# A nanobody against the cytochrome c oxidase copper chaperone

The starting design was a 119-residue nanobody seated against a mostly helical surface of a metazoan cytochrome c oxidase copper chaperone. Every structure and outcome here was predicted by computation, and no affinity was measured.

Target: MGQSNEKQESSSEAQPQEGDKKLKPCCACPETKKIRDACIMENGEEACLAQINAHKDCMRKLGFKV

Starting nanobody: QVQLVESGGGLVQAGGTLKLSCAASGSISSFSAVAWYRQAPGKQRELVASIISDDLIEYADSVKGRFTISKDNAENTLYLRMNSLKPEDTAVYYCKAIDWIDFPLREYWGQGTQVTVSS

Structure prediction before any mutation:
Amino acid sequence: MGQSNEKQESSSEAQPQEGDKKLKPCCACPETKKIRDACIMENGEEACLAQINAHKDCMRKLGFKV
Amino acid sequence: QVQLVESGGGLVQAGGTLKLSCAASGSISSFSAVAWYRQAPGKQRELVASIISDDLIEYADSVKGRFTISKDNAENTLYLRMNSLKPEDTAVYYCKAIDWIDFPLREYWGQGTQVTVSS
Repeated sequence: MGQSNEKQESSSEAQPQEGDKKLKPCCACPETKKIRDACIMENGEEACLAQINAHKDCMRKLGFKV
Repeated sequence: QVQLVESGGGLVQAGGTLKLSCAASGSISSFSAVAWYRQAPGKQRELVASIISDDLIEYADSVKGRFTISKDNAENTLYLRMNSLKPEDTAVYYCKAIDWIDFPLREYWGQGTQVTVSS
């Protein structure tokens, strides 16, 4: 029972848009993910709220619970 | 659960070369971004080089042309080849990874490896 964090995210359910049946969170919204990750690497997570939110918004449009 | 362990640091004379390794306990292909940072005594940690989405590679201006970041998915290892080392490169070097799992955002850091460049 290796429990490190009891917060359960519901983002793991596969409810992609109907045009892409096998889209996983790792592969959804690659453009906003790249922008988010580049910002975080350069500036730290705290400075990248806009980019983090943009990626979340894109994921939400695809049906992910983020 | 994921651990990053740096190695390859040490003492080297100016003009020398070192190759740092960062071994991951999980699959390195599961990370959406990987990077090397460094922190000199009394200074803020700074980004040295990054690979984002396996295709965007960026370097700090201070290391461009001298350092090369790479990764080997089969060996689960991130590398930093450092050529033409200068005393200003003296720092603890850390590797960082961001997981492909987006929520919650998961960042992983290594414990660091010391690089000391003597003049």

Residues are numbered sequentially along each chain, without an antibody numbering scheme.

The binder's Ala33, Ala35, Tyr37, Lys96 and Ile98 gathered around target Met41, with Tyr37 also hydrogen-bonding to its backbone. Ser32 in CDR1 hydrogen-bonded to target Asp37, CDR2 lay beside target Lys34, and CDR3 reached across to the target's Lys33, Arg36 and Met59. A script chose the substitutions, applying each round's to the running best.

## Round 1: F103I

F103I, in CDR3, ranked lower than the starting design and was dropped. Phe103 had rested against the target's Lys56, Met59 and Val66, but the variant could not be placed reliably. Isoleucine is also hydrophobic, so the ring's reach or flat shape may have mattered.

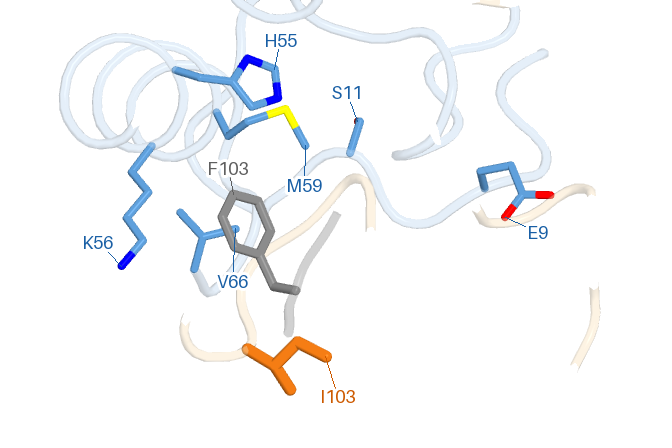
F103I with target residues including Lys56, Met59 and Val66, showing the old side chain in gray, the new in orange and the target's residues in blue. Each close-up shows one of several predicted models, with close polar atoms joined by dashes; only those that persist from model to model count as bonds in the text.

## Round 2: I52T

By the model, I52T in CDR2 was far less likely to bind. The binder's Ile52 had covered target Lys34, Asp37 and Ala38; with threonine, no dependable binding mode emerged. A smaller, more polar side chain probably covered this stretch of helix poorly.

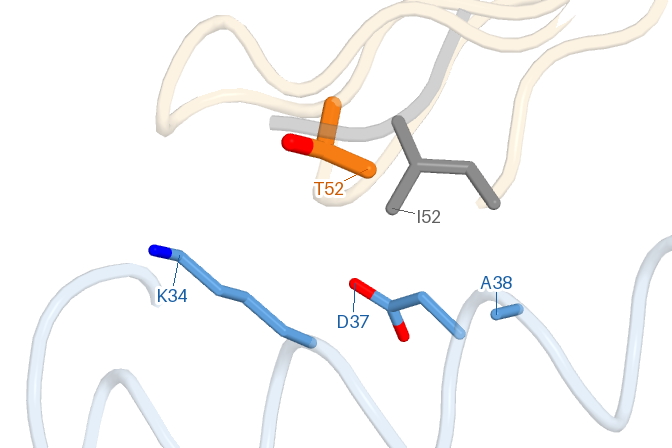
I52T beside target Lys34, Asp37 and Ala38.

## Round 3: D55E

D55E, also in CDR2, ranked higher and became the running best. Asp55 had formed a salt bridge with target Lys34. Glutamate kept it and also packed against the lysine, suggesting that an extra methylene improved the fit while preserving the charge.

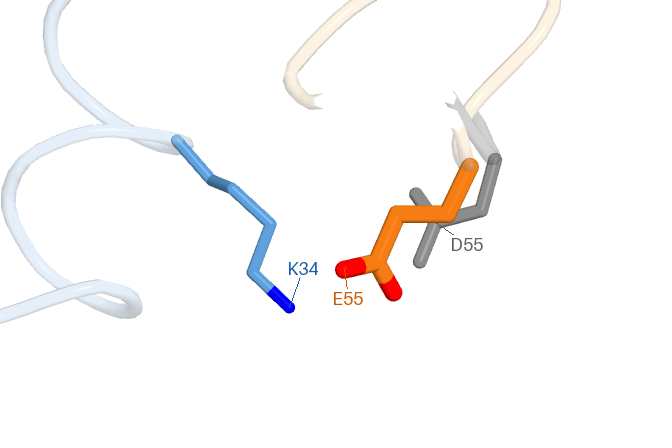
D55E beside target Lys34.

## Round 4: D102R

D102R, in CDR3, was far inferior by the score. Asp102 had made salt bridges to target Lys33 and Arg36 and a hydrogen bond to target His55. The variant's position was uncertain, plausibly because arginine brought a bulky positive group to an already positive patch.

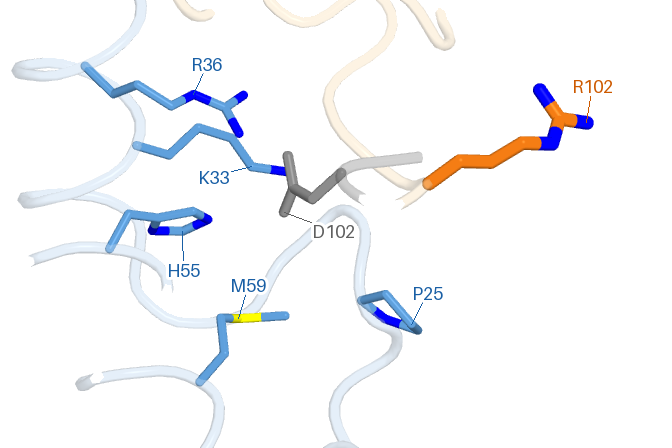
D102R, laid onto the earlier design's pose, near target Lys33, Arg36 and His55.

## Round 5: E107Q

With E107Q in CDR3, the model judged the design more likely to bind. Glu107 had sat close to target Glu45, like charge against like. Glutamine, similar in size but neutral, hydrogen-bonded to it instead, apparently turning a repulsion into a useful contact. The running best now carried D55E + E107Q.

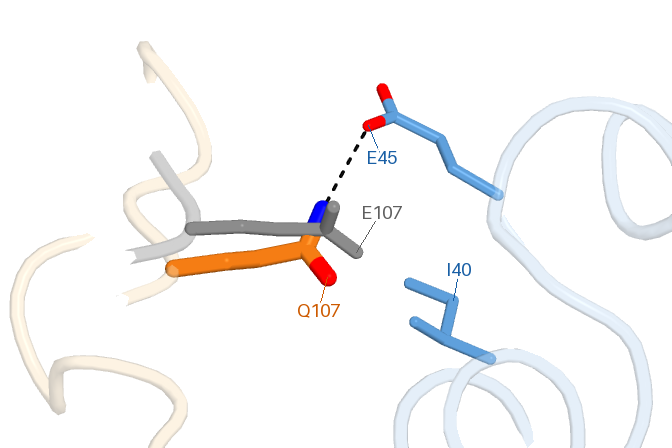
E107Q near target Ile40 and Glu45.

## Round 6: I98L + L105F

The CDR3 pair I98L + L105F ranked lower. Leu98 touched target Asp37, Ile40 and Met41, as isoleucine had in the running best. Phe105 kept leucine's contacts with target Ile40 and Glu45 and added Arg36. These contacts did not explain the decline, and neither substitution could be singled out.

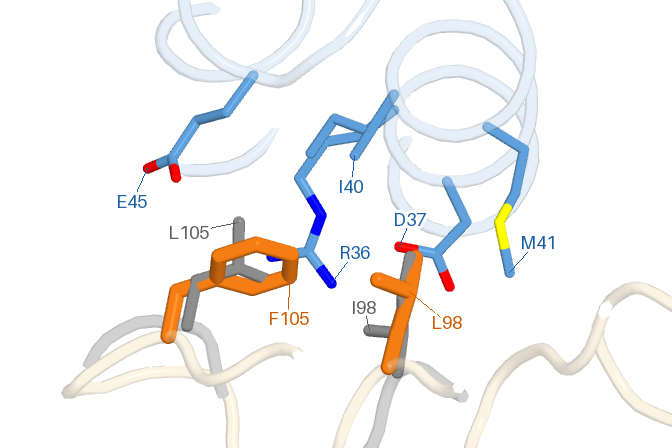
I98L + L105F with target Arg36, Asp37, Ile40, Met41 and Glu45.

## Round 7: E55D + D102G

E55D + D102G proved inferior by the score. Reverting to Asp55 kept the salt bridge to target Lys34 but gave up the packing. Gly102 made no lasting contact with the target, and the binder's Trp100 lost a backbone hydrogen bond to target Lys33, although binder Ala33 gained contact with target Met41. The reversion undid an earlier gain, so glycine's share of the cost was unclear.

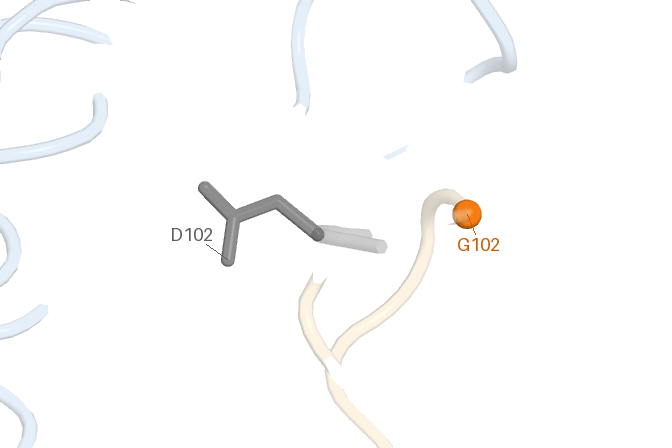
D102G, with the old binder laid onto the new pose and no target residue close enough to draw.

## Round 8: L105Q

L105Q left the design less likely to bind, by the model. Glutamine exchanged leucine's packing on target Ile40 and Glu45 for a hydrogen bond to Asp37, while binder Ile52 picked up target Met41. The polar contact seemingly did not repay the lost nonpolar cover.

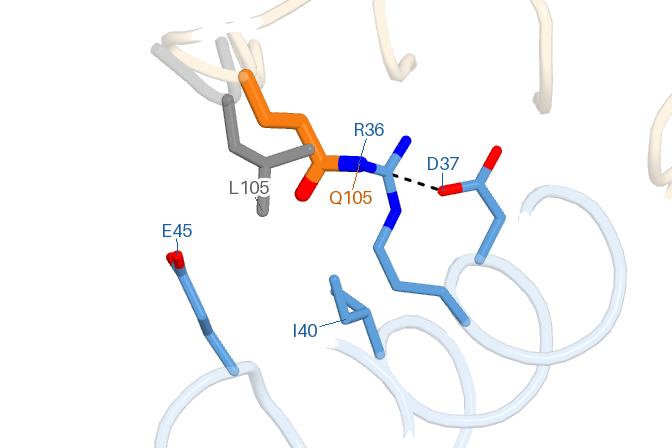
L105Q among target Arg36, Asp37, Ile40 and Glu45.

## Round 9: I98N

I98N ranked far lower. Ile98 had lain against target Asp37, Ile40 and Met41, and the asparagine variant yielded no trustworthy complex. Burying an amide against isoleucine and methionine would cost it its hydrogen bonds to water, a likely reason for the fall.

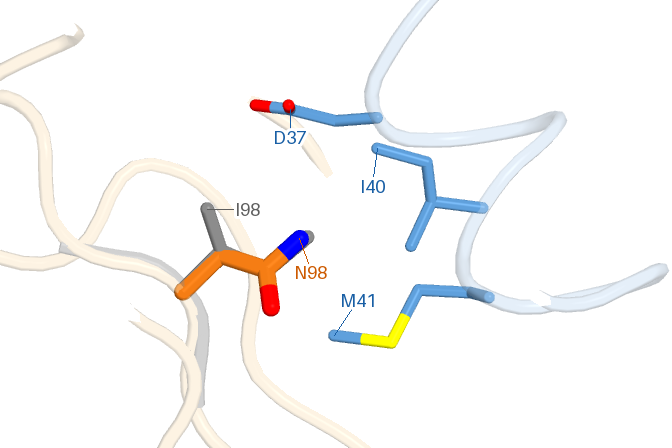
I98N, laid onto the earlier design's pose, beside target Asp37, Ile40 and Met41.

## Round 10: I98L + D102G

The score found I98L + D102G inferior to the running best. Leucine again kept isoleucine's partners. Glycine again gave up the links to target Lys33, Arg36 and His55, with the same changes at binder Trp100 and Ala33 as in round 7. The missing carboxylate was a plausible cause, but neither substitution was tried alone.

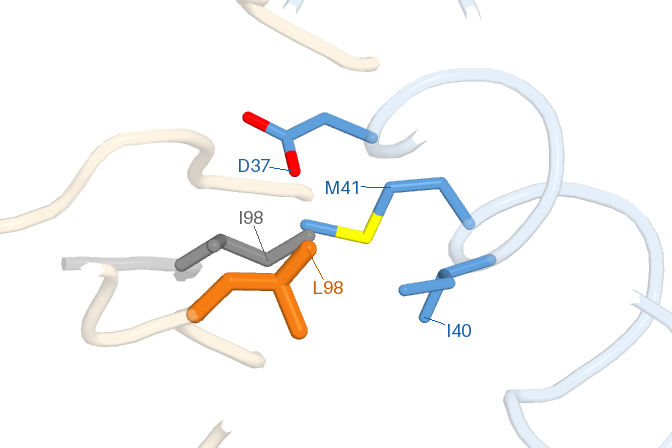
I98L beside target Asp37, Ile40 and Met41.

## Round 11: D102A

On its own, D102A made binding far less likely, by the model. Alanine merely grazed target Arg36 and His55, with no salt bridges. Binder Trp100 lost its backbone hydrogen bond to target Lys33 and framework Leu47 left target Glu42, though binder Ala33 gained target Met41. Since even a small neutral replacement was costly, the acid itself probably mattered. The contacts did not clearly show why the glycine variants fell less.

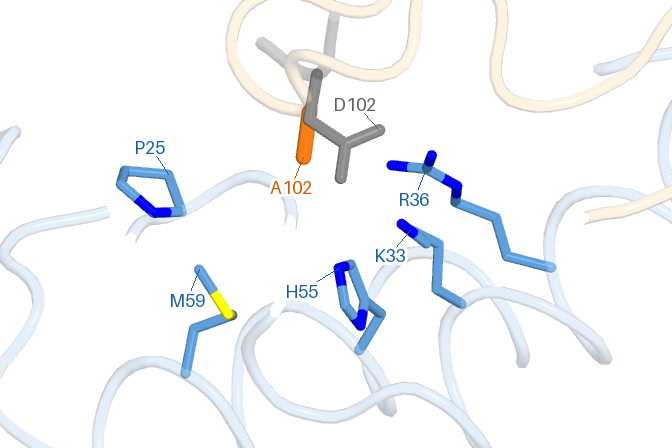
D102A near target Lys33, Arg36 and His55.

## Round 12: V34M + P104R

V34M + P104R, in CDR1 and CDR3 respectively, was superior by the score, and both joined D55E + E107Q in the running best. Like valine, binder Met34 only brushed target Met41, and neither proline nor arginine at 104 held a stable target contact.

The changes appeared nearby. Binder Trp100 left target Cys26, packed against Arg36 and hydrogen-bonded to Asp37. Binder Ala33 shifted from target Asp37 to Met41, and binder Ile98 lost target Ile40. The benefit may have come from reshaped loops, but could not be assigned to either substitution.

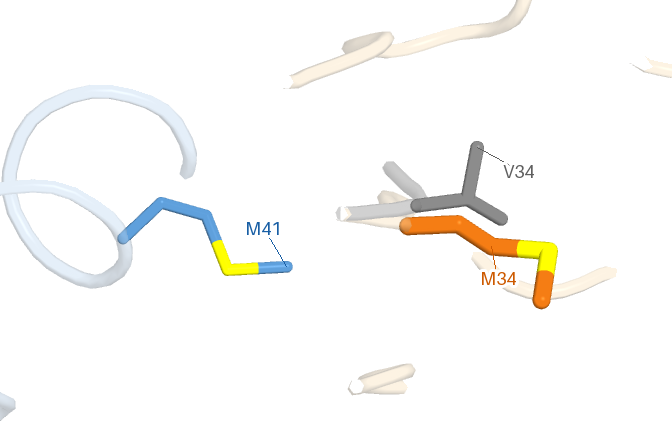
V34M near target Met41.

## Round 13: W100E + L105T

W100E + L105T, both in CDR3, ranked below the new running best. Trp100 had packed on the target's Arg36, Ile40 and Ile52 and hydrogen-bonded to Asp37; glutamate offered only a salt bridge to Arg36. Thr105 lost leucine's contact with target Ile40, touching Arg36 and hydrogen-bonding to Glu45.

Elsewhere, binder Ile98 regained target Ile40, binder Phe103 reached target Pro25 and Phe64, and binder Ala33 left target Met41. Both substitutions removed hydrophobic surface, so either could have contributed.

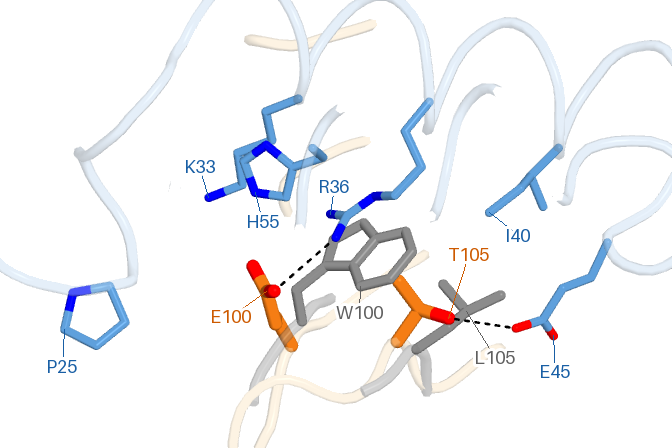
W100E + L105T, with the old binder laid onto the new pose, near target residues including Arg36, Ile40 and Glu45.

## Round 14: I98R

The model rated I98R far less likely to bind. Ile98 had been touching target Asp37 and Met41, whereas the variant had no convincing placement. Arginine might in principle have paired with Asp37, but, as with asparagine, this site appeared unsuited to a polar group.

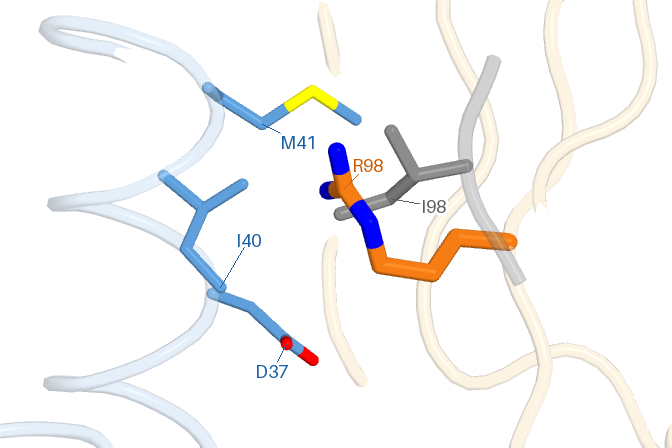
I98R beside target Asp37, Ile40 and Met41.

## Round 15: S53Q + W100E

S53Q + W100E was inferior by the score. In CDR2, Gln53 kept serine's contact with target Lys34 and added Lys33. Glu100 again traded tryptophan's broad contacts for a salt bridge to target Arg36. Binder Phe103 gained target Pro25 and Phe64, and binder Gln107 re-formed its hydrogen bond to target Glu45. Sharing W100E with round 13 made the lost ring a suspect, without isolating its effect.

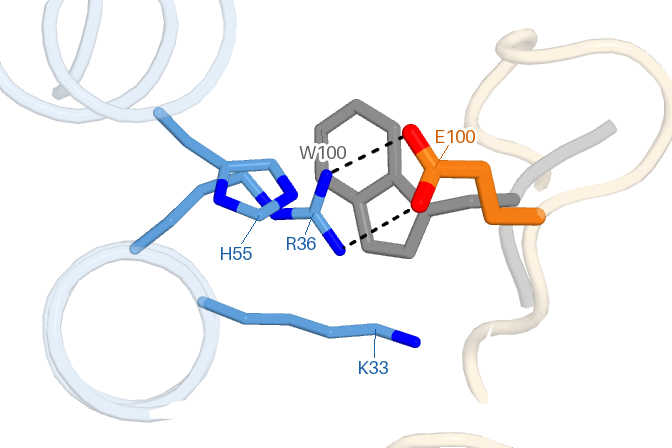
W100E, with the old binder laid onto the new pose, near target Lys33, Arg36 and His55.

## Round 16: I52K

I52K ranked far lower. Of isoleucine's partners on the target, Lys34, Asp37 and Ala38, lysine kept only Ala38. Binder Ala35 and Tyr37 also lost their packing on target Met41, and binder Ser53 left target Lys34. Together with threonine's result, this suggested a need for nonpolar bulk; repulsion from target Lys34 may have added to the cost.

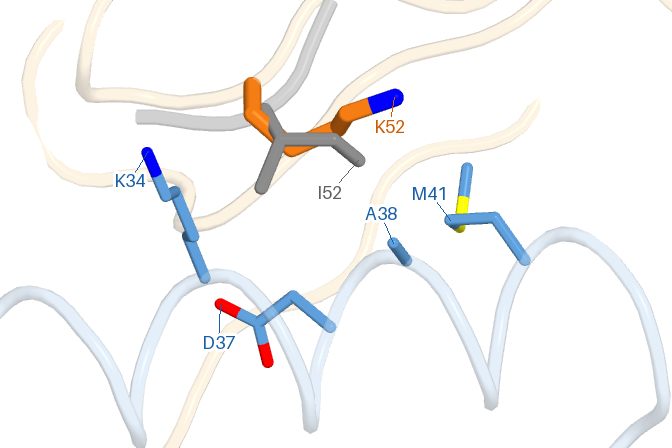
I52K with target Lys34, Asp37, Ala38 and Met41.

## The best design

The best design carried V34M + D55E + P104R + E107Q. It ranked far higher than the start, and its interface was predicted with confidence.

Final nanobody: QVQLVESGGGLVQAGGTLKLSCAASGSISSFSAMAWYRQAPGKQRELVASIISDELIEYADSVKGRFTISKDNAENTLYLRMNSLKPEDTAVYYCKAIDWIDFRLRQYWGQGTQVTVSS

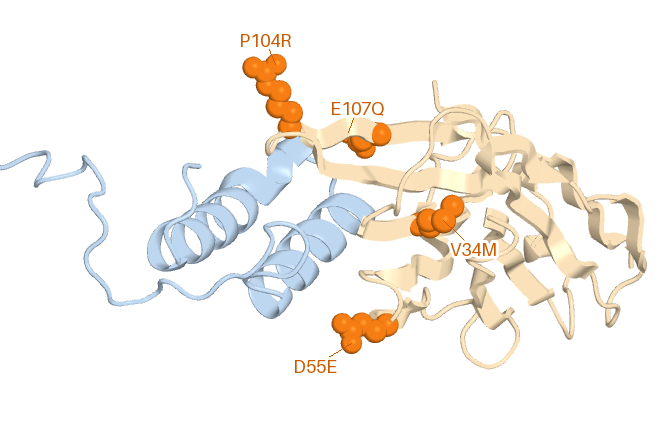
The whole final complex, with the target in pale blue, the binder in pale orange and the side chains that differ from the start as orange spheres.

## What this target wants from a binder

The predictions favored nonpolar cover along the target helix bearing Lys34, Asp37, Ala38, Ile40 and Met41. The binder's Ile52 and Ile98 supplied much of it, and polar or charged replacements at either were very costly. The binder's Ala33, Ala35, Tyr37 and Lys96 also enclosed target Met41 but were never varied.

In CDR3, the model preferred aromatic Phe103 against target Met59 and Val66, and aliphatic Leu105 against target Ile40. It also seemed to favor the large ring of Trp100, though that was only replaced in combination.

Around this core, the predictions favored matched charges: glutamate at binder 55 facing target Lys34, aspartate at binder 102 for the target's Lys33 and Arg36, and neutral glutamine at binder 107 near target Glu45. The evidence for 102 and 107 came from earlier rounds, as neither was among the final model's contacts. Binder Met34 and Arg104 helped as a pair, probably indirectly.

By these predictions, a binder should avoid placing like charges together, losing the acid at 102, and exchanging hydrophobic packing for an isolated hydrogen bond or salt bridge.